An aspartate on a strand of this O-methyltransferase set a negative charge among valines and leucines. Together with neighbouring loops and a helix bearing an arginine and glutamates, it formed the site for a 116-residue nanobody (VHH).

Target sequence: MTPGGEHLDPAATWDAVDAYFAPLVGEDDVLAAASARARAAGLPEIQVSPAQGRLLQLLALATGARRVLEVGTLGGYSTIWLARALPPDGVLVTCEIDAAHAAVARESLAEAGLAGVADVVLGPAANTLRRLVDEGVEPFDLVFVDADKPSNPVYLDLAVRLSRPGTLVVVDNTVRGGAVADAESTDPNVLGVRDMVDRIVADPRLDATAVQTVGSKGYDGFVLARVR

Starting binder: QLQLVESGGGLVQAGGSLRLSCTASGSARRMGWFRQGPGKEREFVAVIIIEDGSTYYVDSVKGRFTISRDNAKNTLYLQMNSLKSEDTAVYYCAALGTRKQYTFYWGKGTRVTVSS

The two are predicted to dock like this:
């Protein structure tokens, strides 16, 4: 049922609501330029919406995050939102497998003045995360997982191993337009998310919830977990 | 602890050149330069990625400043040409450490004054 009239489809309404809140969200020219740079370089336009990026920033601020881990950099859009929440002595580590994507992200972070807090690490994220575990790096305060969904169970396990009590873990794209509820799905993205959720439910280290979202990016959502 | 020591600052006329140096006591994943002008916040200037040699610059210095590194001496350079009064600042060397000290380290800075 369409609110306000039968000629509006849900996608048009979601776009209008996102546009209404855009001044509250406060995307600035630096963030807009990062999106434009990614588009000009031919990167897929699958980054978080401005409102979703702001939400990540507010979570980092609310938790007083000093060390942030991101799995999946793409062009660095969410990376900028997250890095802006950090103190001058903070660090954000973000993993990107694609060299062209990493180069775009590094350029955008430099233009944003964030090259002193953000490190884009090229390579398969699981390999990077395992290396960080083996090196005994200090734990992260916030983890954002936004990469290949079939690997979510691996990313979650490694994220918890890189965490401390109180760390927040946000896993994006876990609703899959509703497909996550289909127990008969053969879609590797859905299977990866469902496997991760099963592991969270069974894991005494984690308190978690899921939030469904609609907006300019359509219907999806995220899992929010806190490490005990 | 990764130690960073800058040198090469000084007084120079507008249009002139200076070369800053930064020696690091250990390995880094990346090294770069930042600056803080009078009454301003610290801003990014340039960075070099040690692994592949990629360089990135803030727009205001592109074409005028060049970042480079001598791997054998573990020394970072910033060649600053066509200097402007706006380039007056304390210049800081920064480095991202490796292993368990995976965090950014900062030097104490070197002052650059560009006179008209």
């Amino acid at each position: 049922m369409t609110p306000g009239g039968e000629h509006l489809d849900p996608a048009a309404t979601w776009d209008a609501v996102d546009a209404y809140f855009a001044p509250l969200v406060g995307e600035d020219d630096v963030l807009a330029a990062a999106s434009a740079r990614a588009r000009a370089a031919g990167l897929p336009e699958i980054q978080v919406s401005p409102a979703q990026g702001r939400l990540l920033q507010l979570l980092a601020l609310a938790t007083g995050a000093r060390r942030v881990l991101e799995v999946g950099t793409l062009g660095g859009y969410s990376t900028i939102w997250l890095a802006r929440a950090l103190p001058p002595d903070g660090v954000l580590v973000t993993c990107e497998i694609d060299a062209a994507h990493a180069a775009v992200a590094r350029e955008s972070l430099a233009e944003a003045g964030l090259a002193g807090v953000a490190d884009v690490v090229l390579g398969p994220a699981a390999n990077t995360l395992r290396r960080l575990v083996d090196e005994g790096v200090e734990p992260f305060d916030l983890v954002f997982v936004d990469a290949d969904k079939p690997s979510n169970p691996v990313y979650l396990d490694l994220a918890v191993r890189l965490s401390r009590p109180g760390t927040l873990v946000v896993v994006d794209n876990t609703v899959r337009g509703g497909a996550v509820a289909d127990a008969e799905s053969t879609d590797p993205n859905v299977l990866g998310v469902r496997d991760m959720v099963d592991r969270i439910v069974a894991d005494p280290r984690l308190d978690a919830t899921a939030v469904q979202t609609v907006g300019s990016k359509g219907y999806d959502g995220f899992v929010l977990a806190r490490v005990r | 602890q990764l130690q960073l020591v800058e040198s090469g600052g000084g007084l120079v006329q507008a249009g002139g050149s200076l070369r800053l140096s930064c020696t690091a006591s250990g390995s880094a994943r990346r090294m770069g330069w930042f600056r803080q002008g009078p009454g301003k916040e610290r801003e990014f200037v340039a960075v070099i990625i040690i692994e592949d040699g990629s360089t990135y610059y803030v727009d205001s210095v592109k074409g005028r400043f060049t970042i480079s590194r001598d791997n054998a001496k573990n020394t970072l350079y910033l060649q600053m040409n066509s200097l402007k009064s706006e380039d007056t600042a304390v210049y800081y060397c920064a480095a991202l450490g490796t292993r368990k000290q995976y965090t950014f380290y900062w030097g104490k800075g070197t002052r650059v004054t560009v006179s008209s």

All structures, and all verdicts on whether binding rose, fell or held, were computed rather than measured. Numbering runs sequentially along each chain, not by an antibody scheme. Each mutant was made from and compared with the template, the best binder so far.

The first mutant carried T103E, at a threonine that only grazed target loop residue D89 and strand residue R67. With T103E, predicted binding came out far weaker than for the template. No reliable complex emerged. Repulsion from D89 was possible, but such marginal contacts hardly explained the size of the loss.

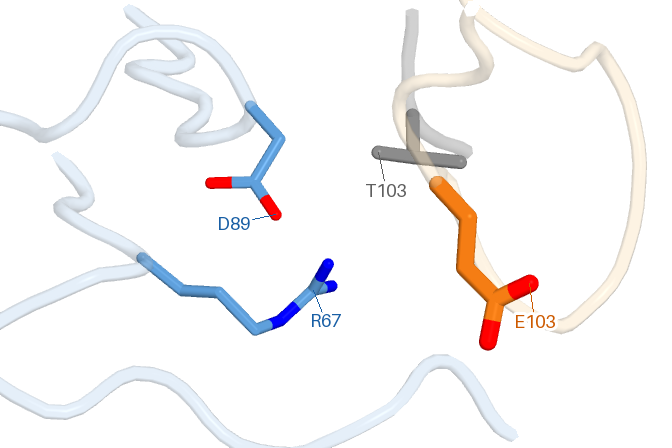
Binder substitution T103E beside target R67 and D89, with the old side chain gray, the new one orange and target residues blue. In every panel, a dashed line is a polar contact in that particular model; the discussion ignores those that don't recur across predictions.

Binder L96 rested against the target's strand aspartate, D119. The substitution L96M was expected to lower affinity sharply. The mutant could not be placed with confidence. Methionine is also nonpolar, so leucine's compact, branched shape probably mattered.

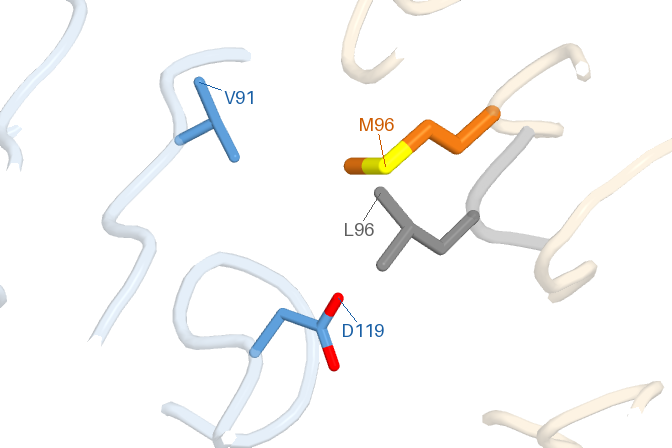
Binder substitution L96M near target V91 and D119.

I49V trimmed a carbon from an isoleucine that lay against the target's helix arginine, R106. With valine swapped in, the nanobody ended up a much weaker binder in the prediction. Its position became uncertain, perhaps because valine fell short of the arginine's hydrocarbon stem.

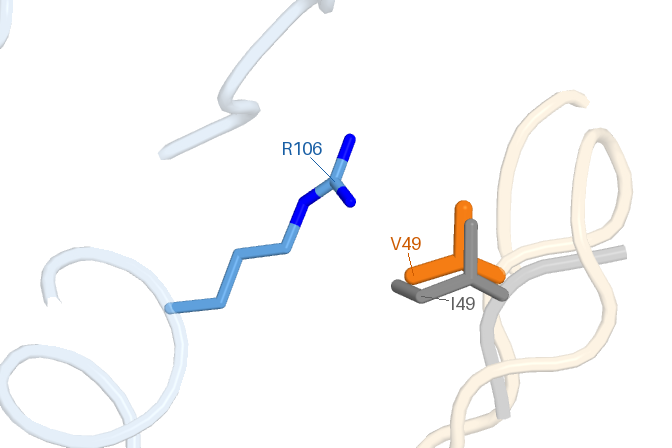
Binder substitution I49V beside target R106.

Y102R replaced a tyrosine that nestled against target V93, D119, L132 and V137, hydrogen-bonding to D119 and, through its backbone, to R67. As far as modelled binding went, Y102R was highly detrimental. No convincing bound arrangement remained. Arginine could in principle pair with D119, but presumably suited the nonpolar surroundings poorly.

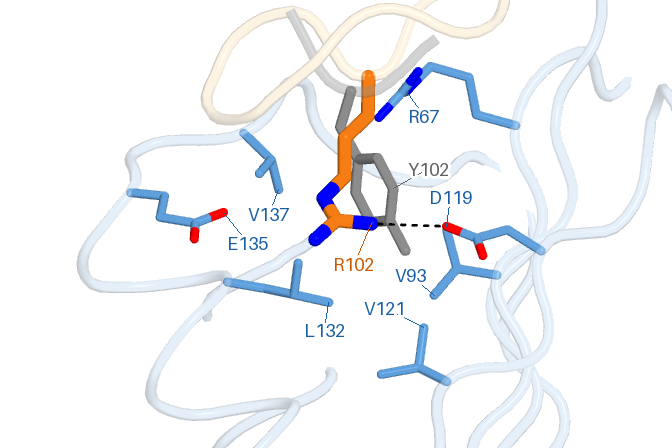
Binder substitution Y102R among target R67, V93, D119, L132 and V137.

Binder Y56 leaned on R106 and E107 of the target helix. Introduced into the template, Y56I was a major setback for predicted binding. The complex was poorly defined, suggesting that isoleucine could not replace the ring's broad face.

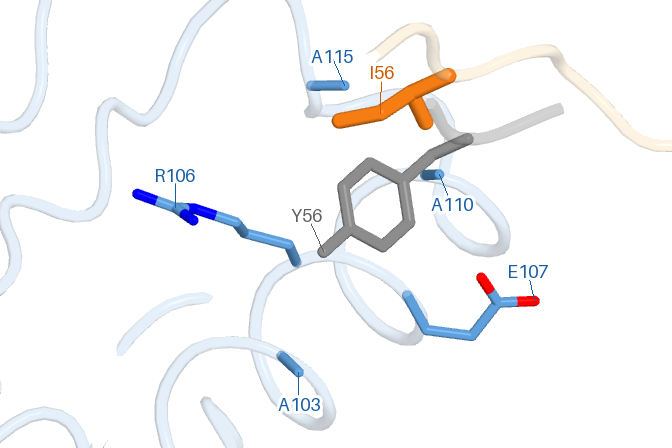
Binder substitution Y56I near target R106, E107 and A110.

D52S put serine in place of an aspartate that formed a salt bridge with target R106. In our computational screen, it was predicted to weaken binding greatly. The binder found no dependable placement, plausibly because a neutral hydroxyl could not balance the arginine's charge.

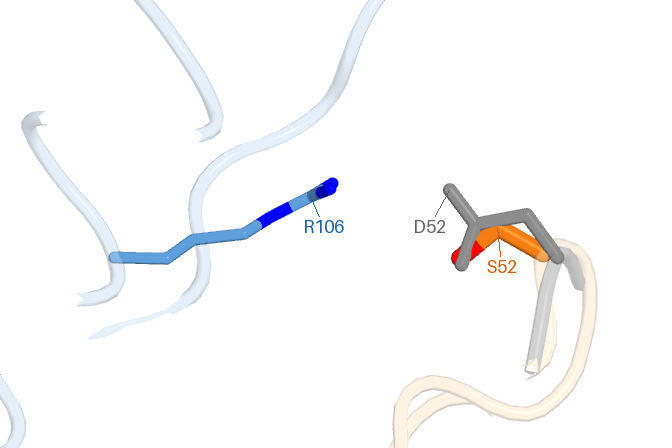
The D52S mutant laid onto the template's pose, beside target R106.

Y56E changed the binder tyrosine lying over target R106 and E107. With glutamate there, computed binding came out far weaker than for the template. No trustworthy contacts could be read. As with isoleucine, losing the ring was the likely cost, perhaps compounded by repulsion from E107.

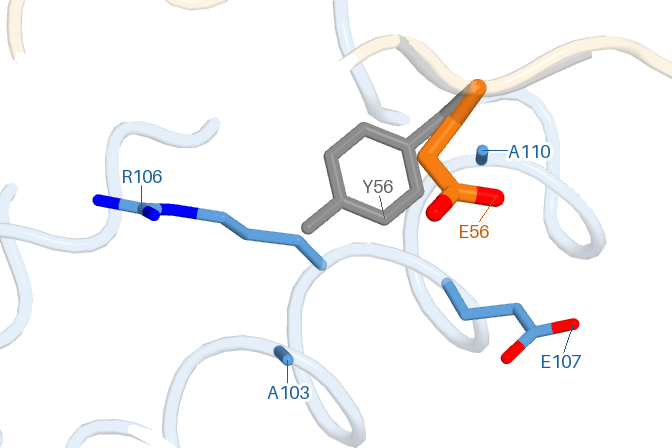
The Y56E mutant laid onto the template's pose, near target R106, E107 and A110.

L96Y exchanged the leucine touching target D119 for an aromatic residue. It was expected to reduce affinity severely. The model gave no clear complex. Alongside the methionine result, this suggested a space fitted to leucine's size and shape.

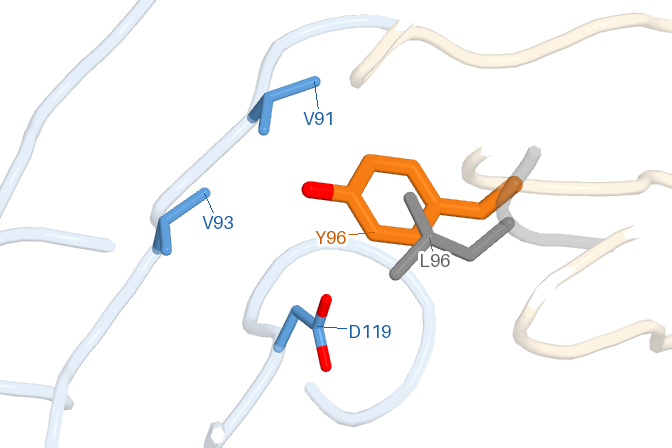
Binder substitution L96Y near target V91, V93 and D119.

Y102M replaced the tyrosine that linked target D119 with the nonpolar V93, L132 and V137. Once methionine was swapped in, the nanobody ended up a far weaker predicted binder. Its placement was unreliable. Hydrophobicity alone apparently could not do the tyrosine's job.

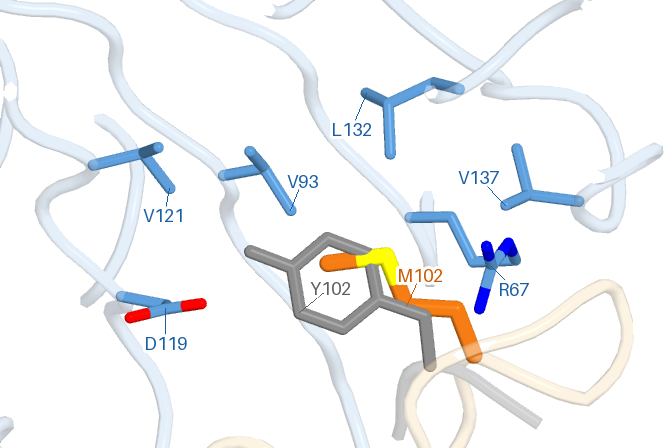
Binder substitution Y102M among target V93, D119, L132 and V137.

Y102F kept the ring at that position and removed the hydroxyl, the likely hydrogen-bond partner of target D119. For computed binding, it was strongly detrimental. Even this close analogue yielded no secure complex, which pointed to a role for the hydroxyl.

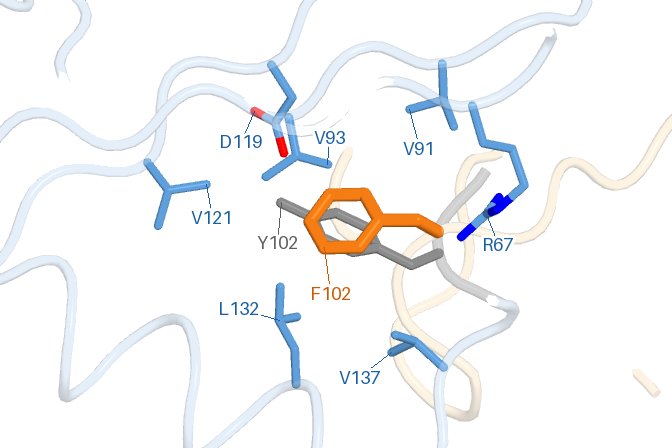
Binder substitution Y102F among target V93, D119, L132 and V137.

T103A shortened the threonine that skimmed target R67 and D89. In this binder, it was a setback for predicted binding, though a smaller one than T103E. Alanine still brushed R67, and binder W106 gained contact with D89. However, binder F44 lost target A110, binder Y56 lost target E107, and binder D52 lost its salt bridge to target R106. Both replacements may have disturbed a loop shape that threonine supported.

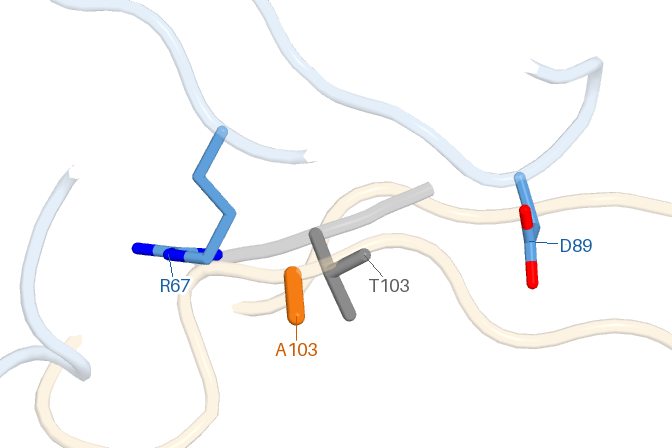
Binder substitution T103A beside target R67 and D89.

R99G, still made on the starting design, removed a side chain in only glancing contact with target E135 and V137. The screen predicted that it would strengthen binding, and this mutant became the template. Glycine made no lasting contact, while binder F44 lost target G113 and binder K62 lost its salt bridge to target E111. The contacts did not explain the gain, though glycine may have let the loop settle more easily.

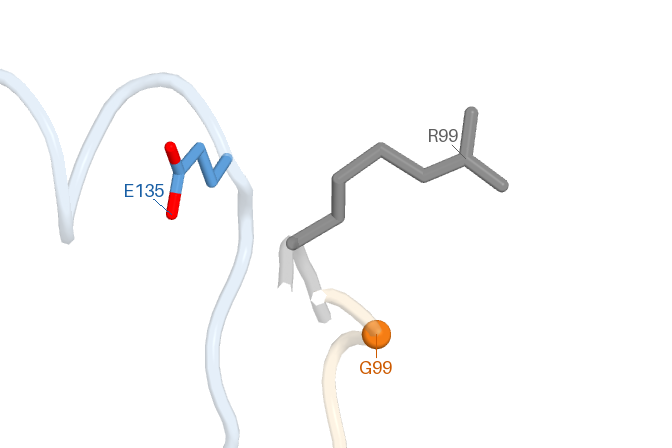
Binder substitution R99G near target E135.

Binder F104 sat against target loop residues G116 and V117. With F104I, modelled binding came out stronger than for the template, and the substitution was carried forward. Isoleucine lay against target D89 instead, and binder F44 regained target G113. The smaller side chain possibly let the binder seat better against these loops.

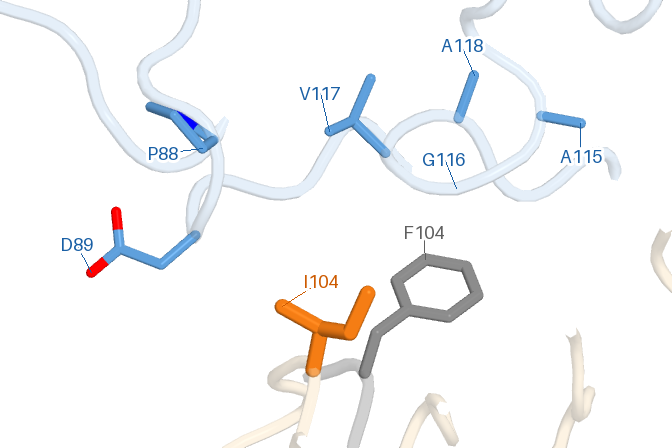
Binder substitution F104I near target D89, G116 and V117.

R30I replaced an arginine that touched and salt-bridged target D119, hydrogen-bonded to the backbone of target A115 and A118, and lay near the like charge of target R106. It was expected to raise affinity, and it joined the template. Isoleucine still rested on D119. Binder R29 traded a salt bridge with target E135 for one with D119, coming near target R131, while binder K100 and Q101 lost backbone hydrogen bonds to target E138 and R67, respectively. Relief of repulsion from R106 may have helped, with R29 taking over the charge pairing.

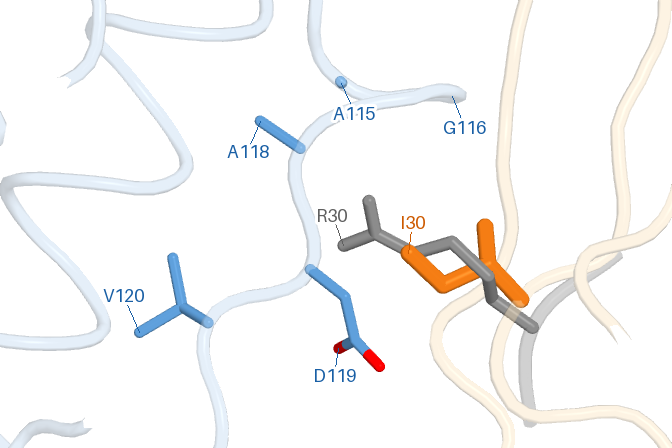
Binder substitution R30I near target A115, A118 and D119.

Y102F was then made on this updated template, where the tyrosine retained its original contacts, including the hydrogen bond to target D119. Introduced here, it was a large setback for predicted binding. Phenylalanine kept the backbone bond to target R67 and touched target V91 and V93, but lost D119, L132 and V137. Binder E51 also lost a salt bridge to target R106. The hydroxyl seemed to hold the ring in position over the nonpolar patch.

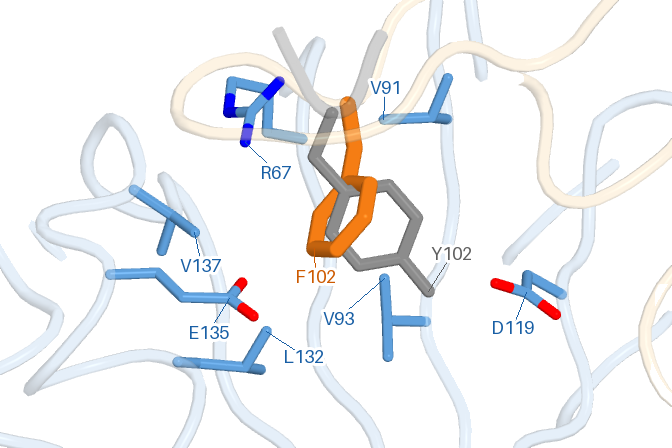
Binder substitution Y102F among target R67, V91, V93, D119, L132 and V137.

E51R reversed the charge of the binder glutamate paired with target R106. In the screen, it was predicted to weaken binding drastically. No credible complex was found, probably because attraction to R106 had turned into repulsion.

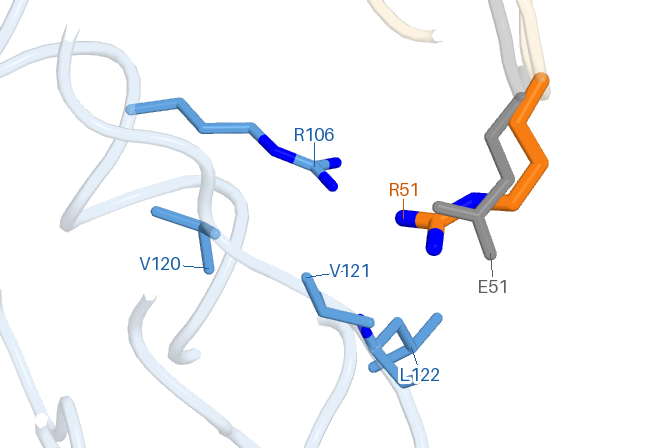
The E51R mutant laid onto the template's pose, near target R106, V120, V121 and L122.

Y56D replaced the tyrosine that now covered target R106, E107 and A110. With aspartate there, predicted binding came out far weaker than for the template. The binder's position was again uncertain. Like isoleucine and glutamate, aspartate lacked the ring that this helix surface appeared to need.

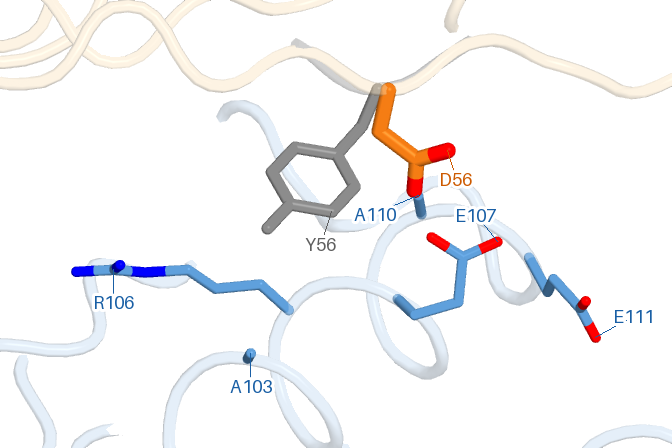
The Y56D mutant laid onto the template's pose, near target R106, E107, A110 and E111.

The best design overall combined R30I, R99G and F104I. It was predicted to bind far better than the start, with a confidently modelled interface.

Final binder: QLQLVESGGGLVQAGGSLRLSCTASGSARIMGWFRQGPGKEREFVAVIIIEDGSTYYVDSVKGRFTISRDNAKNTLYLQMNSLKSEDTAVYYCAALGTGKQYTIYWGKGTRVTVSS

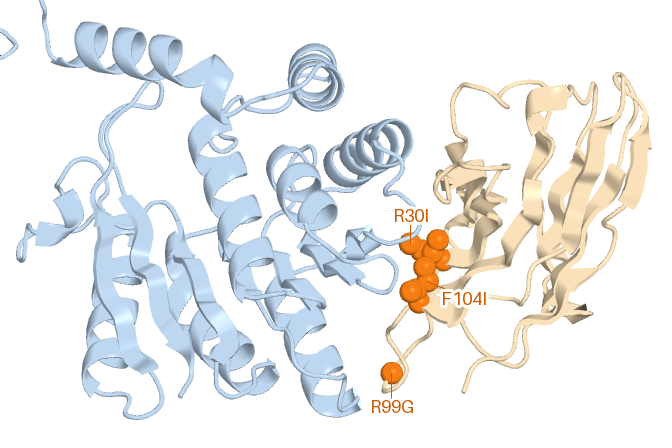
The whole final complex, with the target pale blue, the binder pale orange and side chains that differ from the start as orange spheres.

The predictions favored a binder that engaged two neighbouring regions. Around target D119, they favored tyrosine at binder position 102, supplying both a hydrogen bond and a ring against target V93, L132 and V137. They also preferred leucine at binder position 96, and isoleucine over arginine at 30, with binder R29 providing the salt bridge. Around target R106, they favored the acidic binder residues E51 and D52, together with nonpolar contact from I49 and the aromatic Y56. In the binder's long loop, glycine at 99, threonine at 103 and isoleucine at 104 fared best among the residues tried.

The predictions argued against placing positive charge near target R106, removing its acidic partners, or putting a non-aromatic residue at binder position 56. They also cautioned against treating similar side chains as interchangeable at binder positions 49, 96 and 102, where even conservative substitutions carried a large computed cost.